Biochemist: The target is an Hsp70 family protein from the Terrabacteria group: LEEKEIQRRERQYDSEVKKKADADRYAVEQSAAAEKAKRLAEADAKKKEEIEVRNEADQLVFTTEKTLKDLEGKIDEEQVKKANDAKDALKAAIEKGEFEDIKAKKDELQTIVQELTTKLYEEAAKQAQAQQEGAEGAQKADDNVVDAEYEEVNDDQEKK

The starting minibinder is: DREREARKRERMRPLAALLPPAAPLLRRVARRARRGGNEKDKEIAKLLIIILPLLEMLMRQDNKDAA

Computed backbone of the complex, before any changes:
Amino acid sequence: LEEKEIQRRERQYDSEVKKKADADRYAVEQSAAAEKAKRLAEADAKKKEEIEVRNEADQLVFTTEKTLKDLEGKIDEEQVKKANDAKDALKAAIEKGEFEDIKAKKDELQTIVQELTTKLYEEAAKQAQAQQEGAEGAQKADDNVVDAEYEEVNDDQEKK
Amino acid sequence: DREREARKRERMRPLAALLPPAAPLLRRVARRARRGGNEKDKEIAKLLIIILPLLEMLMRQDNKDAA
């Protein structure tokens, strides 16, 4: 009788200690799993960023090359040279494969070509507006002139 | 990185404000170039056709950073 009661108290104590130990272990395991998942997600995000930046840099080089070639003779040669030099620097950085250098050169090229293209776009928009105002002197037309004529000439003729 | 991010926002802010919708401008200029044979309108249309792909790419790459 006394030995059975001791055994019963021992089992009850072991069960309570085990319950608490299991709960504590579970909490630690959940916290460790959450931290591991966070670190893996951060590493995946960084690798994704590196791939995206490299892809964007390649696209920027290609599109800049094409655009500057088409702009030759149409704009100031110093602006073309500045943009070409920045493009070549980015191309060299991509070939070296150093991510922070690629990122820095991409930012430099983006700044240069953004300034160039924004200026050209603003000049084109100003000239387009001035031409419309000069012609309007003979006939007044309002801003709702965006009509069927644009639709007619645009999409059906792009049958490539 | 904080300083780099500030420079990006400052650099790109004029672009986002200036370039909603480039397509209507191009369509308007192209229509005038076809109708009158105005050489200046033809030059404007050619220039826009040349620069729009680069402008659109720059805006796409900037939008990823702005999000």

Structural biologist: Every structure and every effect on binding here comes from computation, not experiment.

Biochemist: How does changing the binder's leucine 18 to tyrosine and leucine 47 to glycine affect recognition of the target?

Structural biologist: Predicted recognition suffers greatly, so the starting design remains our baseline. There, Leu18 rests against the target's Glu122, and Leu47 against its Leu120. The mutant has no reliable pose. Glycine removes a hydrophobic side chain and may loosen the second helix, but either mutation could be responsible.

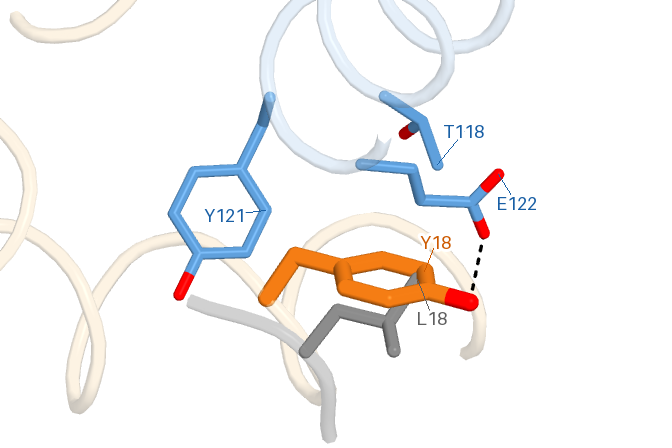
Leucine 18 to tyrosine near target Thr118, Tyr121 and Glu122, with the old side chain gray, the new orange and the target blue. In every panel, a dashed line is a polar contact in that particular model; the description keeps to bonds found in a majority of the models.

Biochemist: Weaker or stronger: the binder with leucine 15, arginine 28 and aspartate 41 all changed to methionine?

Structural biologist: Weaker than the baseline, by prediction. Leu15 and Arg28 originally meet the target's Gln114 and Tyr150 respectively, while Asp41 grazes its Gln131. The mutant's placement is uncertain, so contacts cannot tell us which methionine is costly.

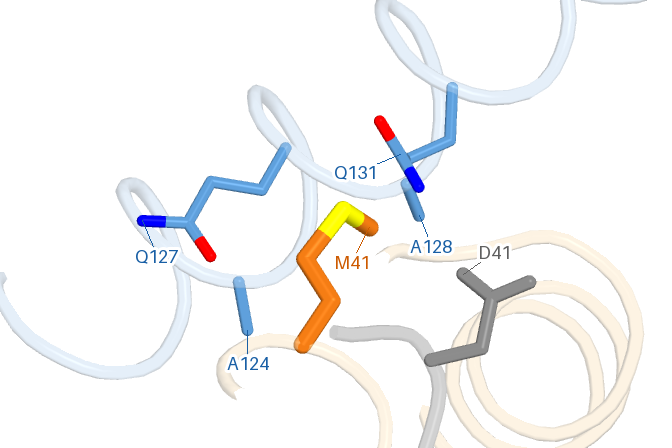
Aspartate 41 to methionine, overlaid on the baseline pose near target Ala128 and Gln131.

Biochemist: Does changing arginine 34 to histidine and leucine 54 to arginine hurt or help binding?

Structural biologist: It hurts predicted binding badly. Arg34 has no lasting contact, but Leu54 nestles among the target's Thr63, Thr67, Val113 and Thr117. Burying a long, charged side chain there is probably the problem, although no dependable pose emerges to confirm it.

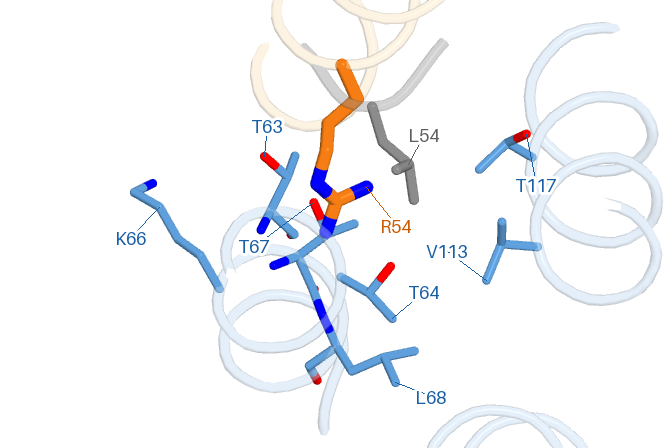
Leucine 54 to arginine, overlaid on the baseline pose near target Thr63, Thr67, Val113 and Thr117.

Biochemist: True or false: arginine 27 to serine, arginine 31 to asparagine and isoleucine 44 to valine together change binding very little.

Structural biologist: False; modelled binding deteriorates. The arginines make little or no contact, whereas Ile44 lies against the target's Ala124, Gln127 and Ala128. Valine, one carbon smaller, might cover that patch less well, but the new contacts are unresolved.

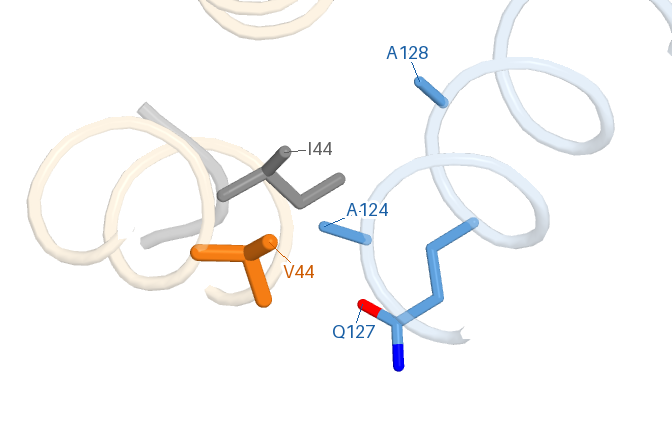
Isoleucine 44 to valine, overlaid on the baseline pose near target Ala124, Gln127 and Ala128.

Biochemist: Predict the consequence of leucine 48 to lysine and lysine 64 to alanine for target engagement.

Structural biologist: Much weaker engagement is expected. In the baseline, Leu48 leans on the target's Tyr121 and Lys64 forms a salt bridge with its Glu56. The mutant cannot be placed reliably, but it puts charge at a hydrophobic contact and removes it from an ion pair, so both changes could contribute.

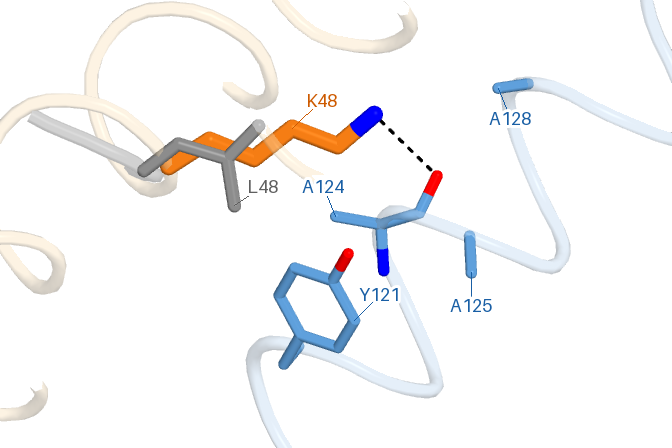
Leucine 48 to lysine near target Tyr121, Ala124, Ala125 and Ala128.

Biochemist: Would you expect proline 21 to lysine and aspartate 41 to tryptophan to destabilise the complex?

Structural biologist: No, the complex is predicted to be stabilised, and this becomes the baseline. Asp41 only brushes the target's Gln131, whereas Trp41 spreads across its Ala128, Gln131 and Gln132. Lys21 just reaches target Tyr121, and replacing the non-contacting proline may steady the first helix. Either that or the broad indole ring could explain the gain. Meanwhile, binder Arg7 and Arg11 replace Lys8 in pairing with target Asp107.

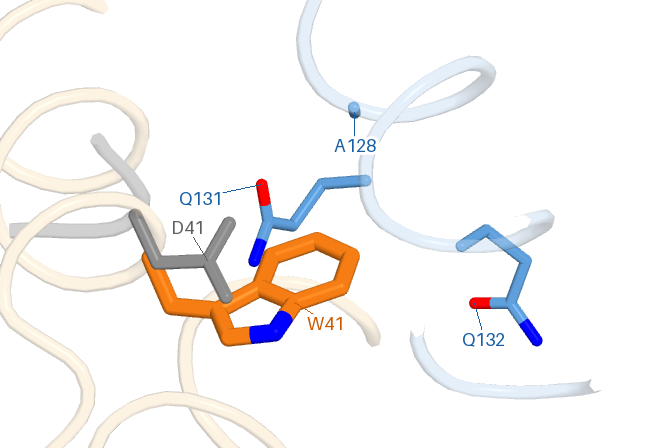
Aspartate 41 to tryptophan near target Ala128, Gln131 and Gln132.

Biochemist: What do arginine 7 to isoleucine and arginine 32 to glutamate do to recognition?

Structural biologist: Computed recognition suffers severely. Arg7's salt bridge to target Asp107 disappears, and Ile7 merely skims target Thr111. Glu32 loses Arg32's faint touch on target Gln132. Binder Arg4 switches from the target's Glu100 to Asp107, suggesting that one arginine cannot adequately serve both acids.

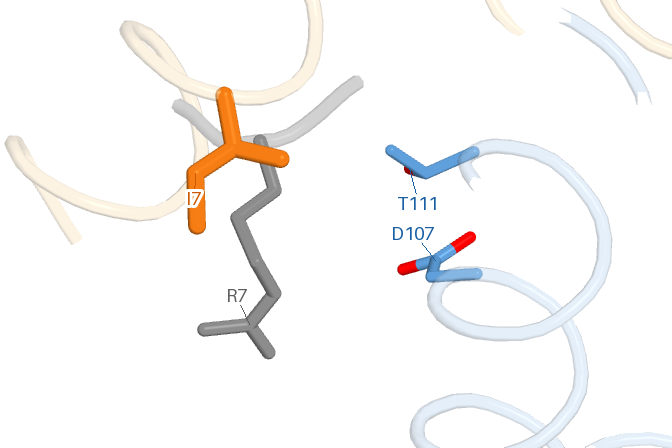
Arginine 7 to isoleucine near target Asp107 and Thr111.

Biochemist: Weaker or stronger with glutamine 61 to threonine and lysine 64 to asparagine?

Structural biologist: Far weaker, in the prediction. Gln61 hydrogen-bonds to the target's Gln110 and the backbone of its Glu56; Thr61 hardly reaches either, presumably being too short. Lys64 lightly touches target Glu52 and Glu56, and neutral Asn64 only the latter. The salt bridges from binder Arg4 and Arg7 also go.

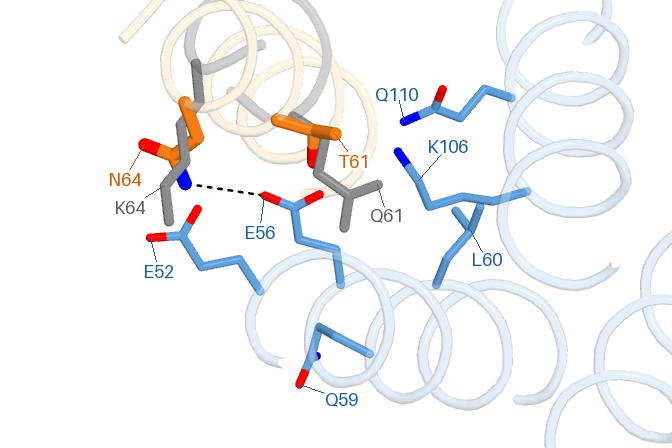
Glutamine 61 to threonine and lysine 64 to asparagine near target Glu52, Glu56 and Gln110.

Biochemist: Say whether aspartate 1 to methionine, leucine 25 to glutamate and lysine 40 to glutamate hurt or help.

Structural biologist: Together they hurt modelled binding greatly, leaving no trustworthy pose. In the baseline, Asp1 scarcely meets the target, Leu25 sits on its Tyr121 and Ala125, and Lys40 lies along its Gln131. I suspect that a carboxylate suits Leu25's nonpolar patch poorly, though that mutation is not isolated.

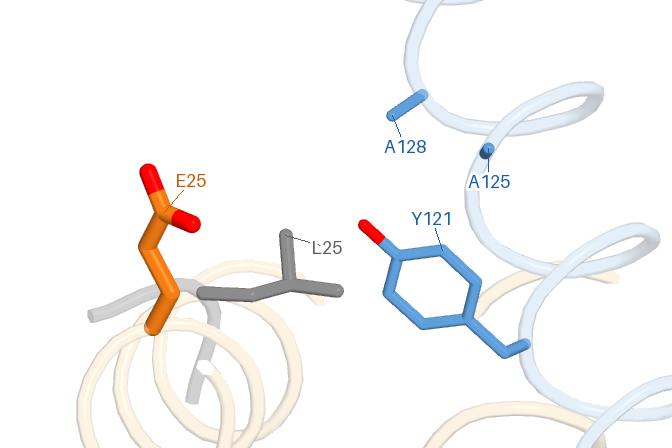
Leucine 25 to glutamate near target Tyr121, Ala125 and Ala128.

Biochemist: True or false: aspartate 1 to serine, arginine 28 to isoleucine and isoleucine 51 to valine leave binding about the same.

Structural biologist: False; predicted binding declines. Binder positions 1 and 28 make little or no contact in either design. Val51 keeps Ile51's contacts with target Leu120 and Tyr121 but trades Thr117 for Leu71. The binder also shifts and loses the salt bridges from its Arg4 and Arg7, which may account for the decline.

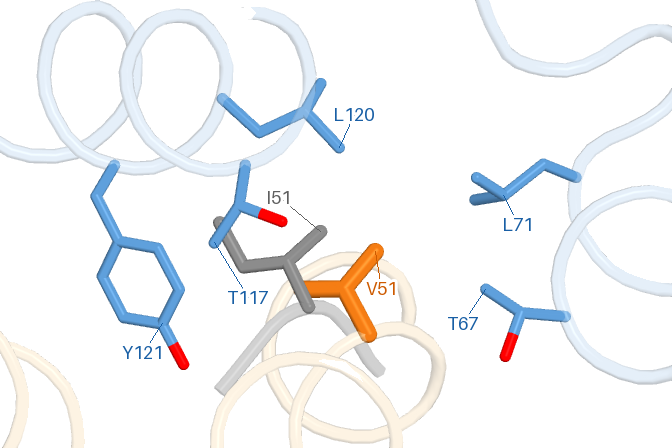
Isoleucine 51 to valine near target Leu71, Thr117, Leu120 and Tyr121.

Biochemist: What would leucine 47 to isoleucine and lysine 64 to arginine mean for engagement?

Structural biologist: Stronger engagement is predicted, and both join the baseline. Where Lys64 only grazes the target's Glu52 and Glu56, Arg64 forms salt bridges with both, plausibly thanks to its longer reach and broad guanidinium group. Binder position 47 touches the target lightly with either side chain, and Arg32 gains contact with target Gln132. Arg64 offers the clearest explanation, but Ile47 may contribute.

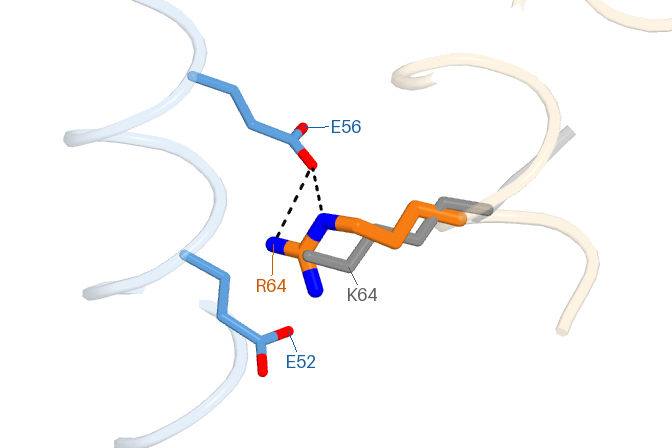
Lysine 64 to arginine near target Glu52 and Glu56.

Biochemist: Would arginine 11 to methionine and isoleucine 50 to methionine destabilise the complex?

Structural biologist: Yes, the modelled complex is greatly destabilised. Arg11 pairs with the target's Asp107 and hydrogen-bonds to its Gln110, Thr111 and Gln114. Met11 holds none of these, as might be expected without a charged, hydrogen-bonding tip. Met50 keeps Ile50's contacts with target Asp70 and Leu71 but loses Thr67, and the binder moves.

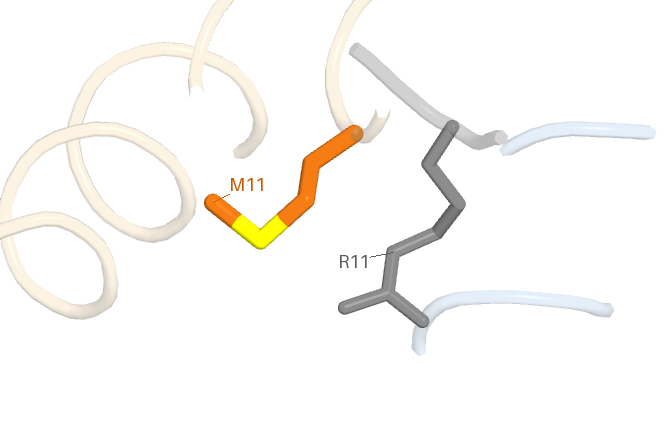
Arginine 11 to methionine, with the old binder overlaid on the new pose and no target residue near enough to draw.

Biochemist: Help me understand how leucine 55 to glutamate and glutamine 61 to valine affect recognition.

Structural biologist: Predicted recognition falls sharply, with no convincing pose. Leu55 normally rests on target Thr117, where glutamate might pay a price for shedding water. Valine's side chain cannot reproduce Gln61's hydrogen bonds to target Glu56 and Gln110.

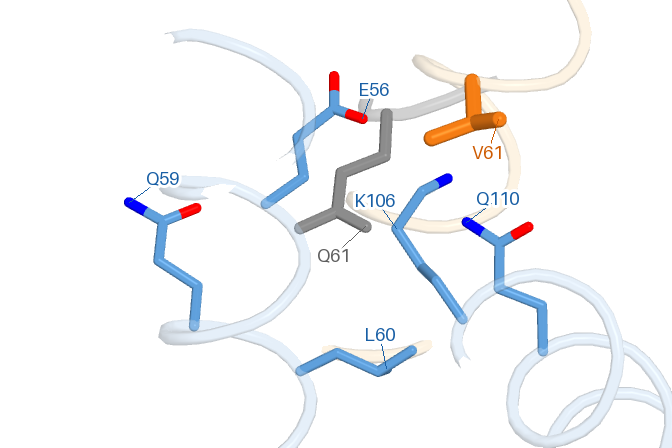
Glutamine 61 to valine near target Glu56, Leu60 and Gln110.

Biochemist: Weaker or stronger with isoleucine 51 to glutamate and leucine 55 to glutamate?

Structural biologist: Much weaker, as computed. Ile51 fits among the target's Leu71, Thr117, Leu120 and Tyr121, with binder Leu55 a helical turn away, also on Thr117. The new arrangement is uncertain, but two neighbouring negative charges probably suit this largely hydrophobic surface poorly.

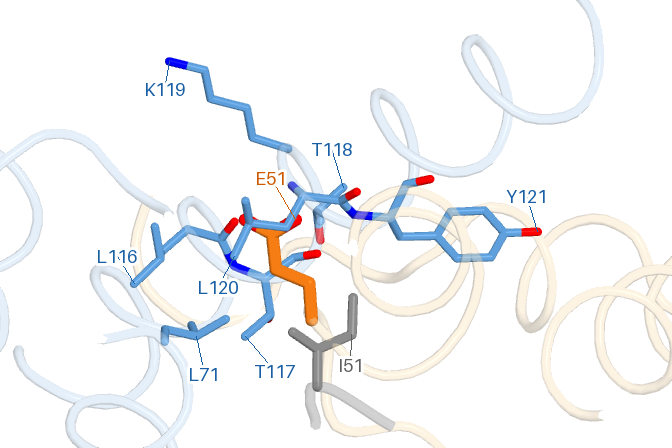
Isoleucine 51 to glutamate, overlaid on the baseline pose near target Leu71, Thr117, Leu120 and Tyr121.

Biochemist: Do methionine 12 to leucine, alanine 23 to glutamate and lysine 46 to arginine hurt or help?

Structural biologist: They help predicted binding, and all three enter the baseline. The contacts do not explain why: none of these positions steadily touches the target before or after, and binder Asp65 even loses a salt bridge to target Lys106.

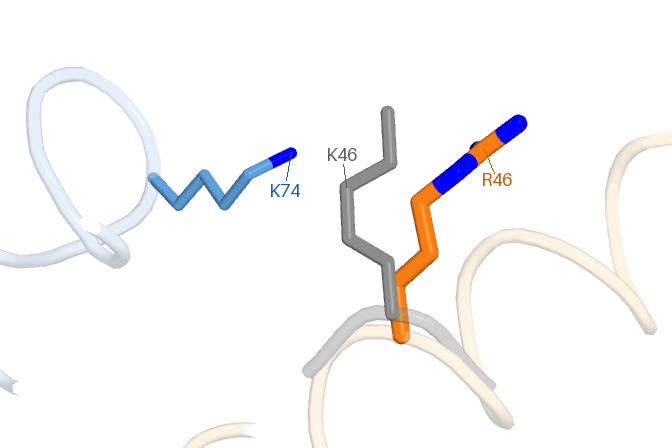
Lysine 46 to arginine, shown with target Lys74.

Biochemist: True or false: leucine 19 to lysine and aspartate 62 to asparagine make little difference.

Structural biologist: False; computed binding worsens. Neither Leu19 nor Lys19 has a stable contact here. Asp62 brushes the target's Gln110 and Gln114, and Asn62 only Gln110. The cost may be indirect, since Arg11 loses its packing against target Thr111, and Leu48 against target Tyr121.

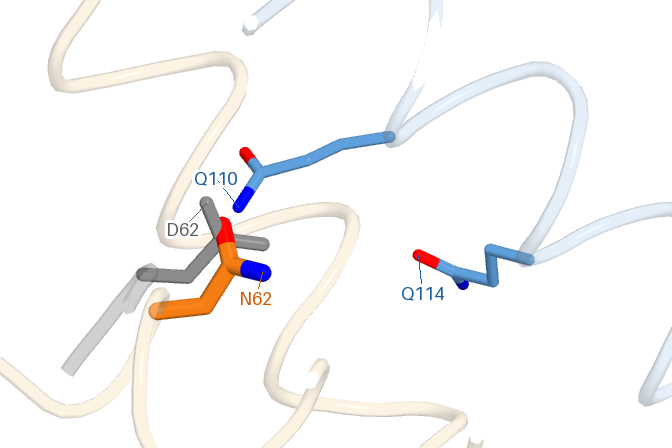
Aspartate 62 to asparagine near target Gln110 and Gln114.

Biochemist: Predict what isoleucine 51 to valine and leucine 58 to methionine do to engagement.

Structural biologist: Weaker engagement is expected. Val51 retains the target's Leu120 and Tyr121 but loses Leu71 and Thr117. Met58 keeps Leu58's contacts with target Val113 and Gln114, exchanging Gln110 for Thr117. Binder Leu54 and Leu55 also lose some packing, so a looser core may outweigh new hydrogen bonds from its Gln61 and Asp62.

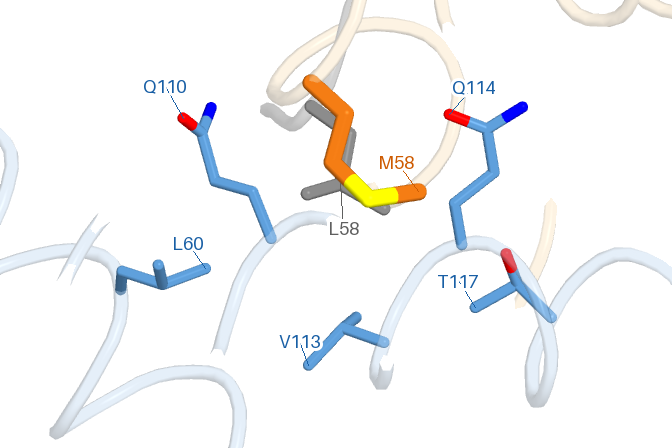
Leucine 58 to methionine near target Gln110, Val113, Gln114 and Thr117.

Biochemist: Which design comes out best overall?

Structural biologist: The one carrying Leu12, Lys21, Glu23, Trp41, Arg46, Ile47 and Arg64. It has a confidently modelled interface and is predicted to bind far better than the start.

Its sequence is: DREREARKRERLRPLAALLPKAEPLLRRVARRARRGGNEKWKEIARILIIILPLLEMLMRQDNRDAA

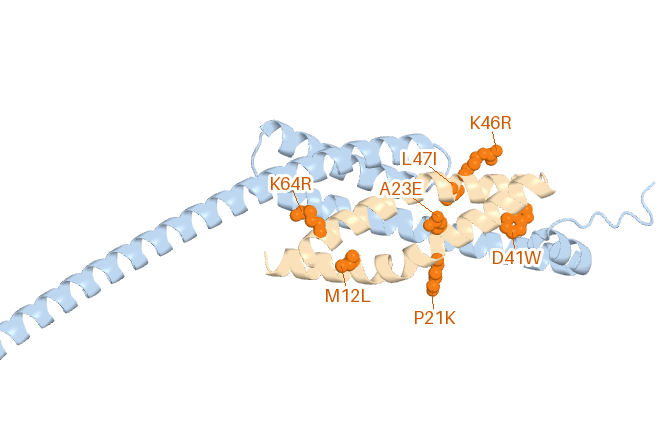
The final complex, with the target pale blue, the binder pale orange and the mutated side chains as orange spheres.

Biochemist: So what does this target want from a binder?

Structural biologist: The predictions favor a hydrophobic face on the binder's second helix, with Ile50, Ile51, Leu54, Leu55 and Leu58 against the target helices bearing Thr67 and Leu71 on one side and Val113 to Tyr121 on the other. Binder Leu25, Ile44, Leu48 and a broad aromatic at position 41 extend that surface from target Tyr121 to Gln132.

Around this core, they favor long polar side chains: arginines at binder positions 4, 7 and 11 for the target's Glu100 and Asp107, glutamine at 61 to link its Glu56 and Gln110, and arginine at 64 beside its Glu56. They argue against putting charge into the hydrophobic face, shrinking its side chains, or removing those salt bridges and hydrogen bonds. Because the mutations come in groups, this overall pattern is better supported than any single substitution.